Fitting a minibinder to thioredoxin

How does a small protein cover an oily patch bordered by charges and exposed backbone? That is the problem at this site on bacterial thioredoxin, where hydrophobic side chains from a strand and neighboring helices lie among polar groups that need partners if they are buried.

Target sequence: MAVVEITKNNIQEIVESNNMIILDFWATWCAPCRRFAPIFESVAAKHPDVIFGKIDTEAEVELADKFQIKSIPTLMIIKESDIIFSQPGALPEEIFEQIVVKAKEIDMEEVRRENS

Starting binder, 66 residues: RRRRFTAIERFFLELFRENPDEFKEFLEEQGYDVDDGDDEDSDEQILEAFGVFYYPNILKVSRVLQ

Computed backbone of the complex, before any changes:
Amino acid sequence: MAVVEITKNNIQEIVESNNMIILDFWATWCAPCRRFAPIFESVAAKHPDVIFGKIDTEAEVELADKFQIKSIPTLMIIKESDIIFSQPGALPEEIFEQIVVKAKEIDMEEVRRENS
Amino acid sequence: RRRRFTAIERFFLELFRENPDEFKEFLEEQGYDVDDGDDEDSDEQILEAFGVFYYPNILKVSRVLQ
């Protein structure tokens, strides 16, 4: 199963147990979200080593507030428990795939060292 | 003088530079005015348009969930 449902009850375990997670913040009333959903699923199928999770912002109001989601869809990448990317708007599949491939290459040890 | 870019910043600059026409079109559709030149001003425009998380803005998820 390439895409998982993320809730307040499972997000911490998923983030702690996986090197890279990509989140799609969505809602059923959101037409661009519905257009992005098949793109999200298509890319997820190509990258089984990455957790692709969907957060229903109507069911998870508190979670969306904690992540400071101001518009949907919003794509977020979490690598080694750090948020490294947050982009409002639906992405074309080609752009989204390139972002995923490049994000796998980021050396988080270097990133954290630069932050000191 | 041009500042040294972080690993995340370099990731986004490389991403853009590998296919600048497609990324420029996408970012302009989002309302950002980006220049695909090789100078420092172009680099900063690209980074700003991507909303890049870099120091001190990197957030550990455990703190977000508190």
């Amino acid at each position: 199963m390439a895409v998982v449902e993320i809730t307040k009850n499972n997000i911490q375990e998923i983030v702690e147990s996986n090197n890279m997670i990509i989140l799609d913040f969505w809602a059923t009333w959101c037409a661009p979200c519905r257009r992005f959903a098949p793109i999200f699923e298509s890319v997820a199928a190509k990258h089984p080593d990455v957790i692709f999770g969907k957060i229903d912002t109507e069911a998870e109001v508190e979670l969306a507030d904690k992540f400071q989601i101001k518009s949907i869809p919003t794509l977020m990448i979490i690598k080694e428990s750090d948020i490294i990317f947050s982009q409002p708007g639906a992405l074309p599949e080609e752009i989204f795939e390139q972002i995923v491939v490049k994000a796998k290459e980021i050396d988080m040890e270097e990133v954290r060292r630069e932050n000191s | 003088r041009r500042r040294r870019f972080t690993a995340i910043e370099r990731f986004f600059l490389e991403l853009f530079r590998e296919n600048p026409d497609e990324f420029k079109e996408f970012l302009e559709e989002q309302g950002y005015d980006v220049d695909d030149g090789d100078d420092e001003d172009s680099d900063e425009q690209i980074l700003e348009a991507f909303g890049v998380f870099y120091y001190p803005n990197i957030l550990k998820v455990s703190r977000v969930l508190q």

All structures and effects on binding described here are computed, not measured. Each round mutates the working design, meaning the best binder so far, and is judged against it.

Round 1. Is F12Y a gain-of-affinity substitution?

Prediction: Yes, affinity improves, and F12Y is kept. In the binder's first helix, either ring at position 12 rests against target Phe85. The new hydroxyl shows no steady hydrogen bond, but binder Phe11 now also reaches Phe85, so better local packing may be responsible.

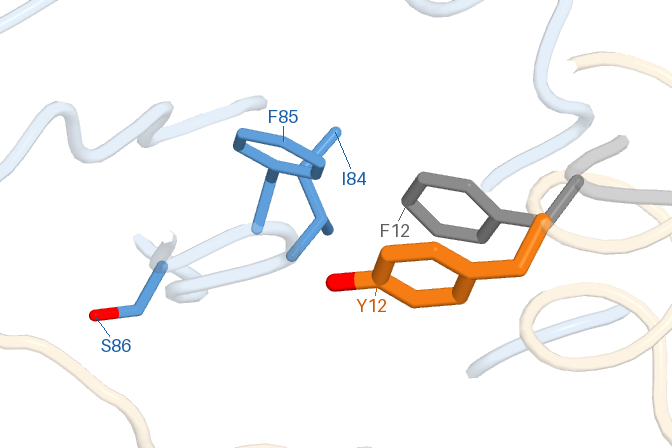
F12Y, with the old side chain in gray, the new one in orange, and target Ile84, Phe85 and Ser86 in blue. Each close-up shows one of several predicted models, with close polar atoms joined by dashes; the text follows the consensus of the predictions, so the two can differ.

Round 2. Does K24R give the target a stronger partner than the working design?

Prediction: No, an equivalent one, and Lys24 stays. This second-helix position keeps its positive charge, and neither side chain makes lasting contact with the target.

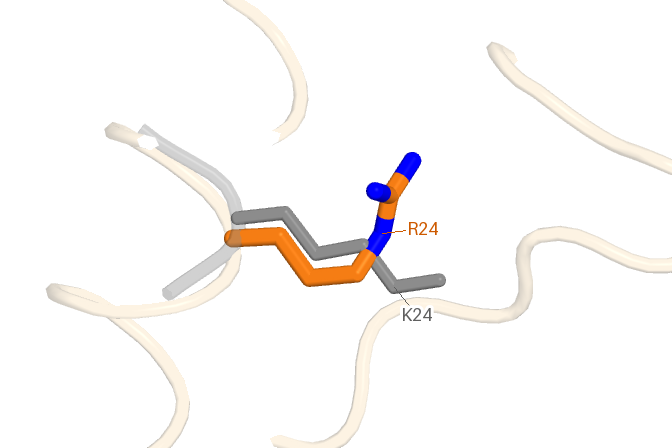
K24R, with no target residue close enough to draw.

Round 3. Is the pair F11L and Y12V deleterious to binding?

Prediction: Yes, deleterious, and both are dropped. Binder Phe11 touches target Phe85, Lys102, Ala103 and Ile106, whereas leucine reaches only Lys102 and Ile106. Binder Val12 merely grazes Phe85. The smaller side chains probably leave this patch underfilled, though their effects cannot be separated.

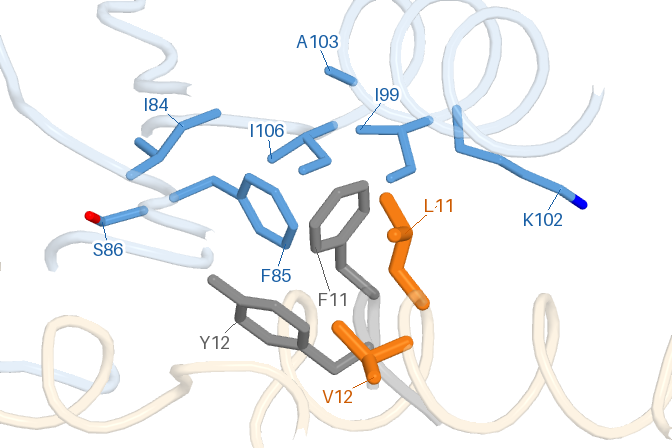
F11L and Y12V near target Phe85, Lys102, Ala103 and Ile106.

Round 4. Do L27K and F50Y bring a gain of affinity?

Prediction: No, they reduce affinity and are discarded. Binder position 27, in the second helix, skims target Gln87 before and after. In the third helix, Tyr50 loses phenylalanine's light contact with target Ser86 and Gln87. Such faint contacts do little to explain the result.

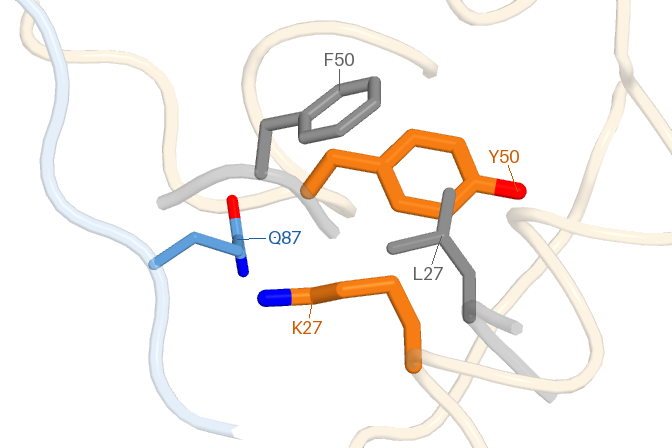
F50Y and L27K beside target Gln87.

Round 5. Do D33E, Y55I and P56E give the target a stronger partner?

Prediction: Yes, a stronger partner, and all three carry forward. In the binder's fourth helix, Tyr55 has no steady contact in the working design, while Ile55 settles against target Ile84 and Phe85. Binder Glu33 and Glu56 make no lasting contact. A branched hydrocarbon meeting a hydrophobic strand is the likeliest explanation, but Y55I is not tested alone.

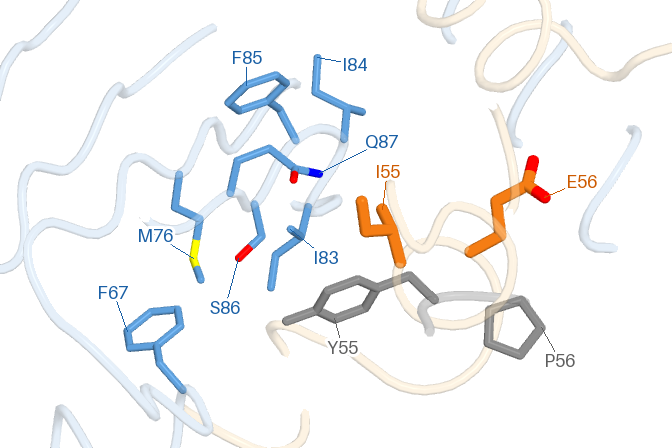
Y55I and P56E near target Ile83, Ile84, Phe85 and Ser86.

Round 6. Are Y12F and I55Y deleterious to binding?

Prediction: Yes, severely so, and neither is kept. Binder Phe12 still meets target Phe85, but Tyr55 leaves target Ile84 and Phe85 and only brushes Asn115. The binder shifts, and its Phe11 also loses Phe85, suggesting a looser hold on the strand.

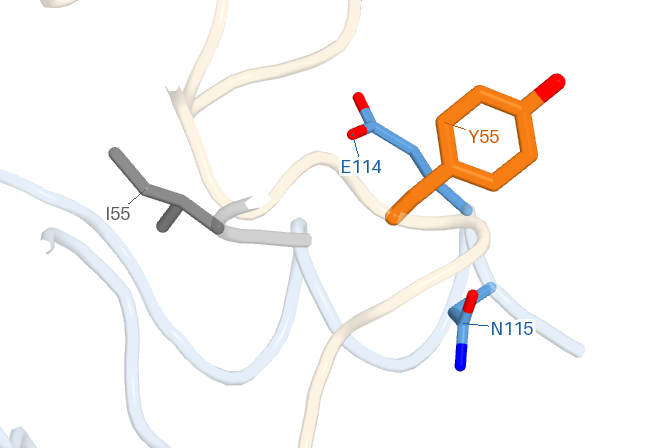
I55Y near target Glu114 and Asn115, with the old binder laid onto the new pose.

Round 7. Do E28R, G51N and I55Y raise affinity?

Prediction: No, they reduce it, and the working design stands. Binder positions 28 and 51 have no steady target contact in either form. Tyr55 again gives up isoleucine's packing against target Ile84 and Phe85, which strengthens the inference that isoleucine fits better here.

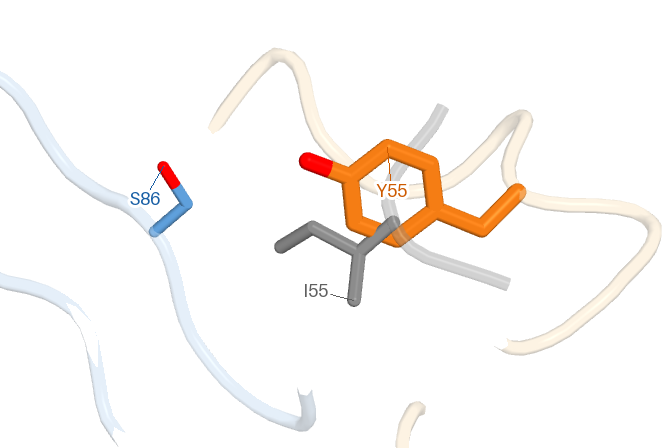
I55Y near target Ser86, with the old binder overlaid on the new pose.

Round 8. Could E18K, F23Y and L59I make the binder a stronger partner?

Prediction: No, a far weaker one, so all are dropped. Reversing the charge of binder Glu18 removes its salt bridge to target Lys102. Binder Tyr23 keeps target Ile95 but loses Ile99. In a binder loop, Ile59 makes a backbone hydrogen bond to target Ile83, where leucine packed against Ile83 and Gln68. The pose also shifts, so the lost salt bridge is only one plausible cause.

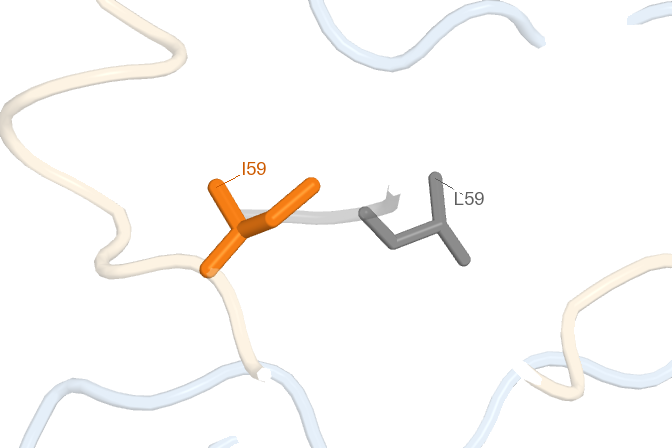
L59I, with the old binder laid onto the new pose and no target residue near enough to draw.

Round 9. Is K24R deleterious in the present working design?

Prediction: No, it is neutral, and it is not adopted. As before, neither lysine nor arginine at binder position 24 engages the target.

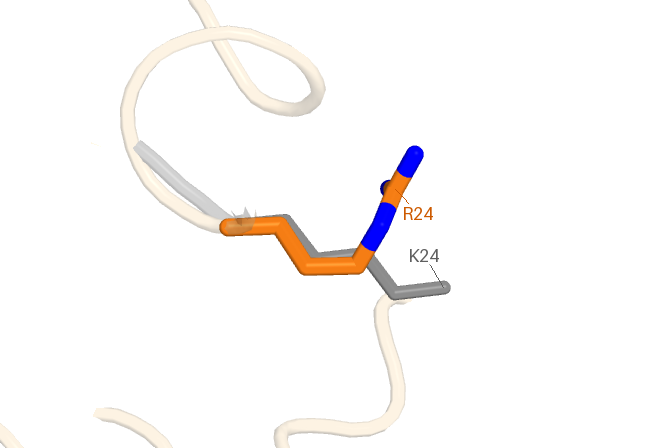
K24R, with no target residue within drawing range.

Round 10. Are A7I, V64M and L65Q a gain-of-affinity combination?

Prediction: No, they reduce affinity and are set aside. In the binder's first helix, Ile7 adds packing against target Val111 and Glu114. In its fifth, Met64 keeps valine's contacts with target Lys66 and Phe67, while Gln65 loses target Ile11 and Val15 and retains only Gln12. Putting a polar amide beside those hydrocarbons may cost more than the added packing returns.

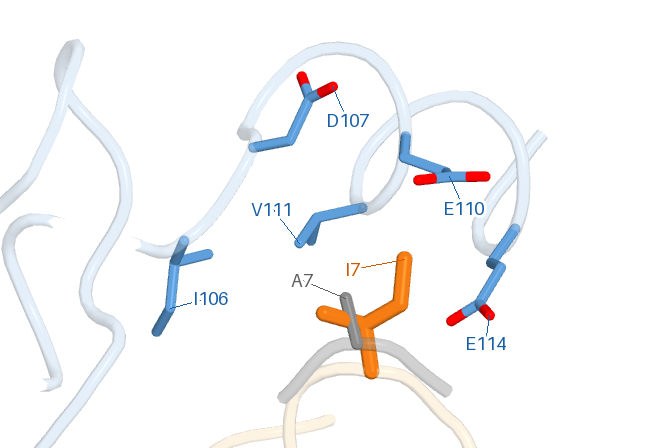
A7I near target Ile106, Glu110, Val111 and Glu114.

Round 11. Do F23L, D35E and K60R offer the target a stronger partner?

Prediction: Yes, a stronger partner, which becomes the working design. In a binder loop, Lys60 only grazes target Ile83, whereas Arg60 lies against Ser81 and forms a salt bridge with Asp82, despite nearby target Arg112. Binder Leu23 holds target Ile95 but not Ile99, and binder position 35 stays out of contact. Binder Tyr12 also gains a hydrogen bond to the backbone of target Ser86. The new polar contacts may help, but no single mutation can be credited.

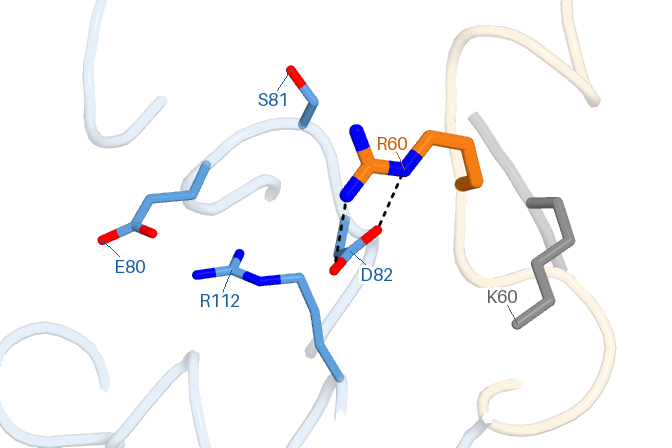
K60R with target Glu80, Ser81, Asp82 and Arg112.

Round 12. Are F5K, N19T and Q30F deleterious to binding?

Prediction: Yes, strongly deleterious, and none is retained. In the binder's second helix, Gln30 hydrogen-bonds to the backbone of target Pro88, which a phenyl ring cannot do. Binder Thr19 keeps a hydrogen bond to target Gln98 but trades packing on Ile95 for Gln98, and binder Lys5 loses a slight contact with target Glu114. Binder Tyr12 also releases target Ser86, so lost bonds to the target backbone may contribute.

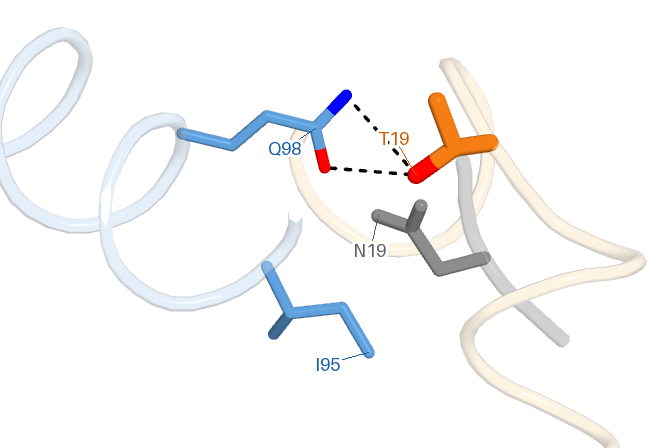
N19T beside target Ile95 and Gln98.

Round 13. Do A7K, F26W and L59I improve affinity?

Prediction: No, they reduce it sharply and are discarded. Binder Lys7 keeps alanine's contacts with target Glu110 and Glu114. Binder Trp26 still covers target Gln87, Gly89 and Leu91 and adds a hydrogen bond to the Ala90 backbone, while binder Ile59 moves its packing from target Asn115 to Ile83. The cost may lie elsewhere, since binder Tyr12, Gln30 and Tyr54 all lose hydrogen bonds to the target backbone.

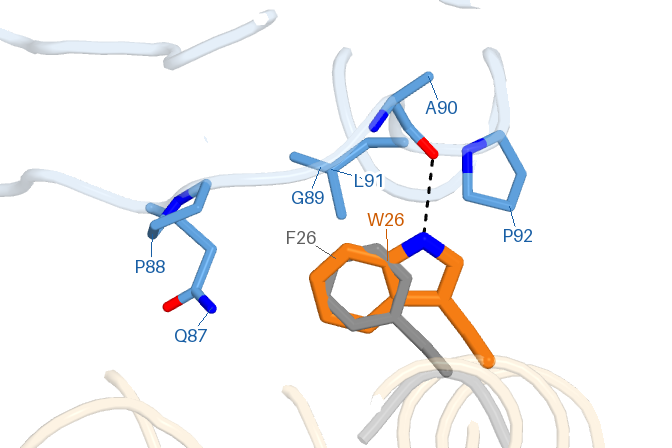
F26W with target Gln87, Gly89, Ala90 and Leu91.

Round 14. Do E56L and I58S give the target a stronger partner?

Prediction: Yes, a stronger partner, and both are kept. Binder position 56, in the fourth helix, only brushes target Asn115 either way, and loop residue Ser58 touches target Ile83 less than isoleucine does. The contacts do not explain this gain.

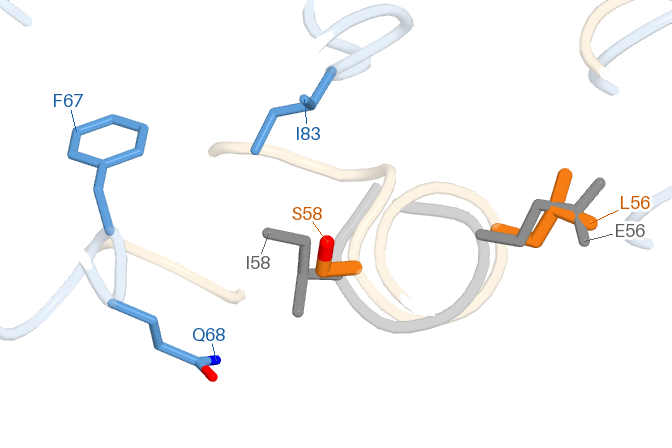
I58S and E56L with target Phe67, Gln68 and Ile83.

Round 15. Are K24R, S42T and V61R deleterious to binding?

Prediction: No, they are neutral, and the working design stands. Binder positions 24 and 42 remain out of contact. In the fifth helix, Val61 nestles against target Val15, Ile78 and Ser81 and shares a backbone hydrogen bond with Ser81. Arg61 loses all of this. New packing elsewhere, including binder Glu22 and Leu23 on target Ile95, may compensate.

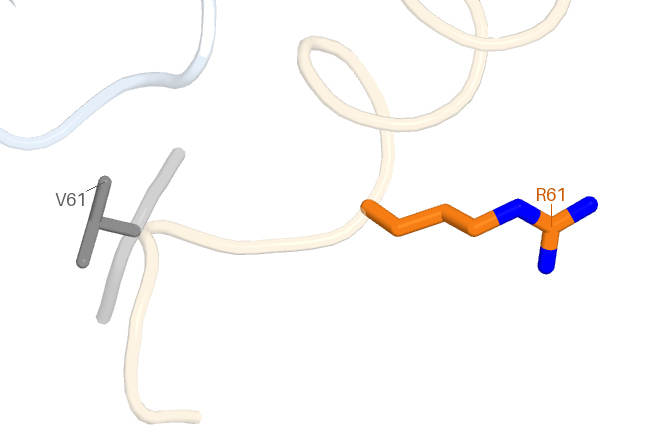
V61R, with the old binder laid onto the new pose and no target residue close enough to show.

Round 16. Do K24R, F53A and V61R bring a gain of affinity?

Prediction: No, affinity is about unchanged, and they are not adopted. Binder positions 24 and 53 have no steady contact before or after. Arg61 again forfeits valine's contacts, and binder Arg60 loses its salt bridge to target Asp82. This stretch may matter less than its contacts suggest.

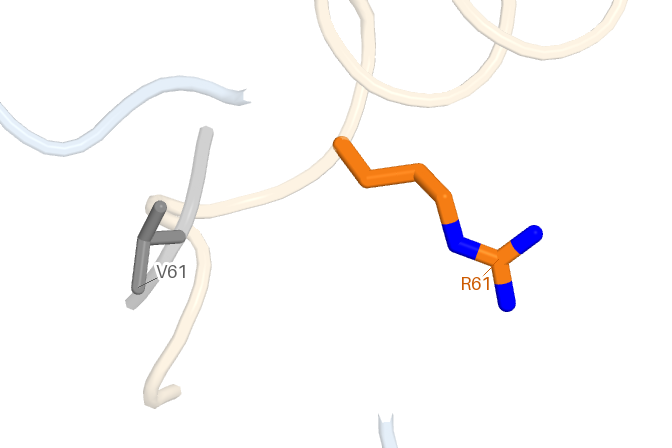
V61R, with the old binder overlaid on the new pose and no target residue in drawing range.

The best design is the one from round 14, predicted to bind far better than the start, with a confidently modelled interface. It carries F12Y, F23L, D33E, D35E, Y55I, P56L, I58S and K60R.

Final sequence: RRRRFTAIERFYLELFRENPDELKEFLEEQGYEVEDGDDEDSDEQILEAFGVFYILNSLRVSRVLQ

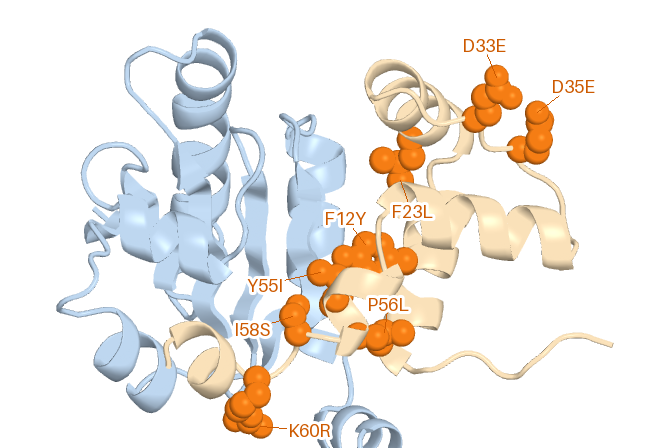
The final complex, with the target in pale blue, the binder in pale orange and side chains that differ from the start as orange spheres.

What does this target want? Most mutations come in groups, so single-position preferences are largely inferences. The predictions favor aromatic rings at binder positions 11 and 12 over target Phe85, with tyrosine at 12, and isoleucine at binder position 55 against the same strand. Binder Ile8, Leu15, Phe26 and Leu65 extend the hydrophobic cover.

Around that core, the favored designs pair binder Glu14 and Glu18 with target Lys102, and binder Arg10 with target Glu110. Binder Tyr12 and Gln30 donate hydrogen bonds to the target backbone at Ser86 and Pro88. Binder Arg60 and Val61 suit their surroundings, though their contacts can be lost without a clear predicted cost.

The predictions disfavor combinations that shrink the binder's rings at 11 and 12, restore tyrosine at 55, reverse the charge at 18, make 65 polar, or disturb the hydrogen bonds from Tyr12 and Gln30 together.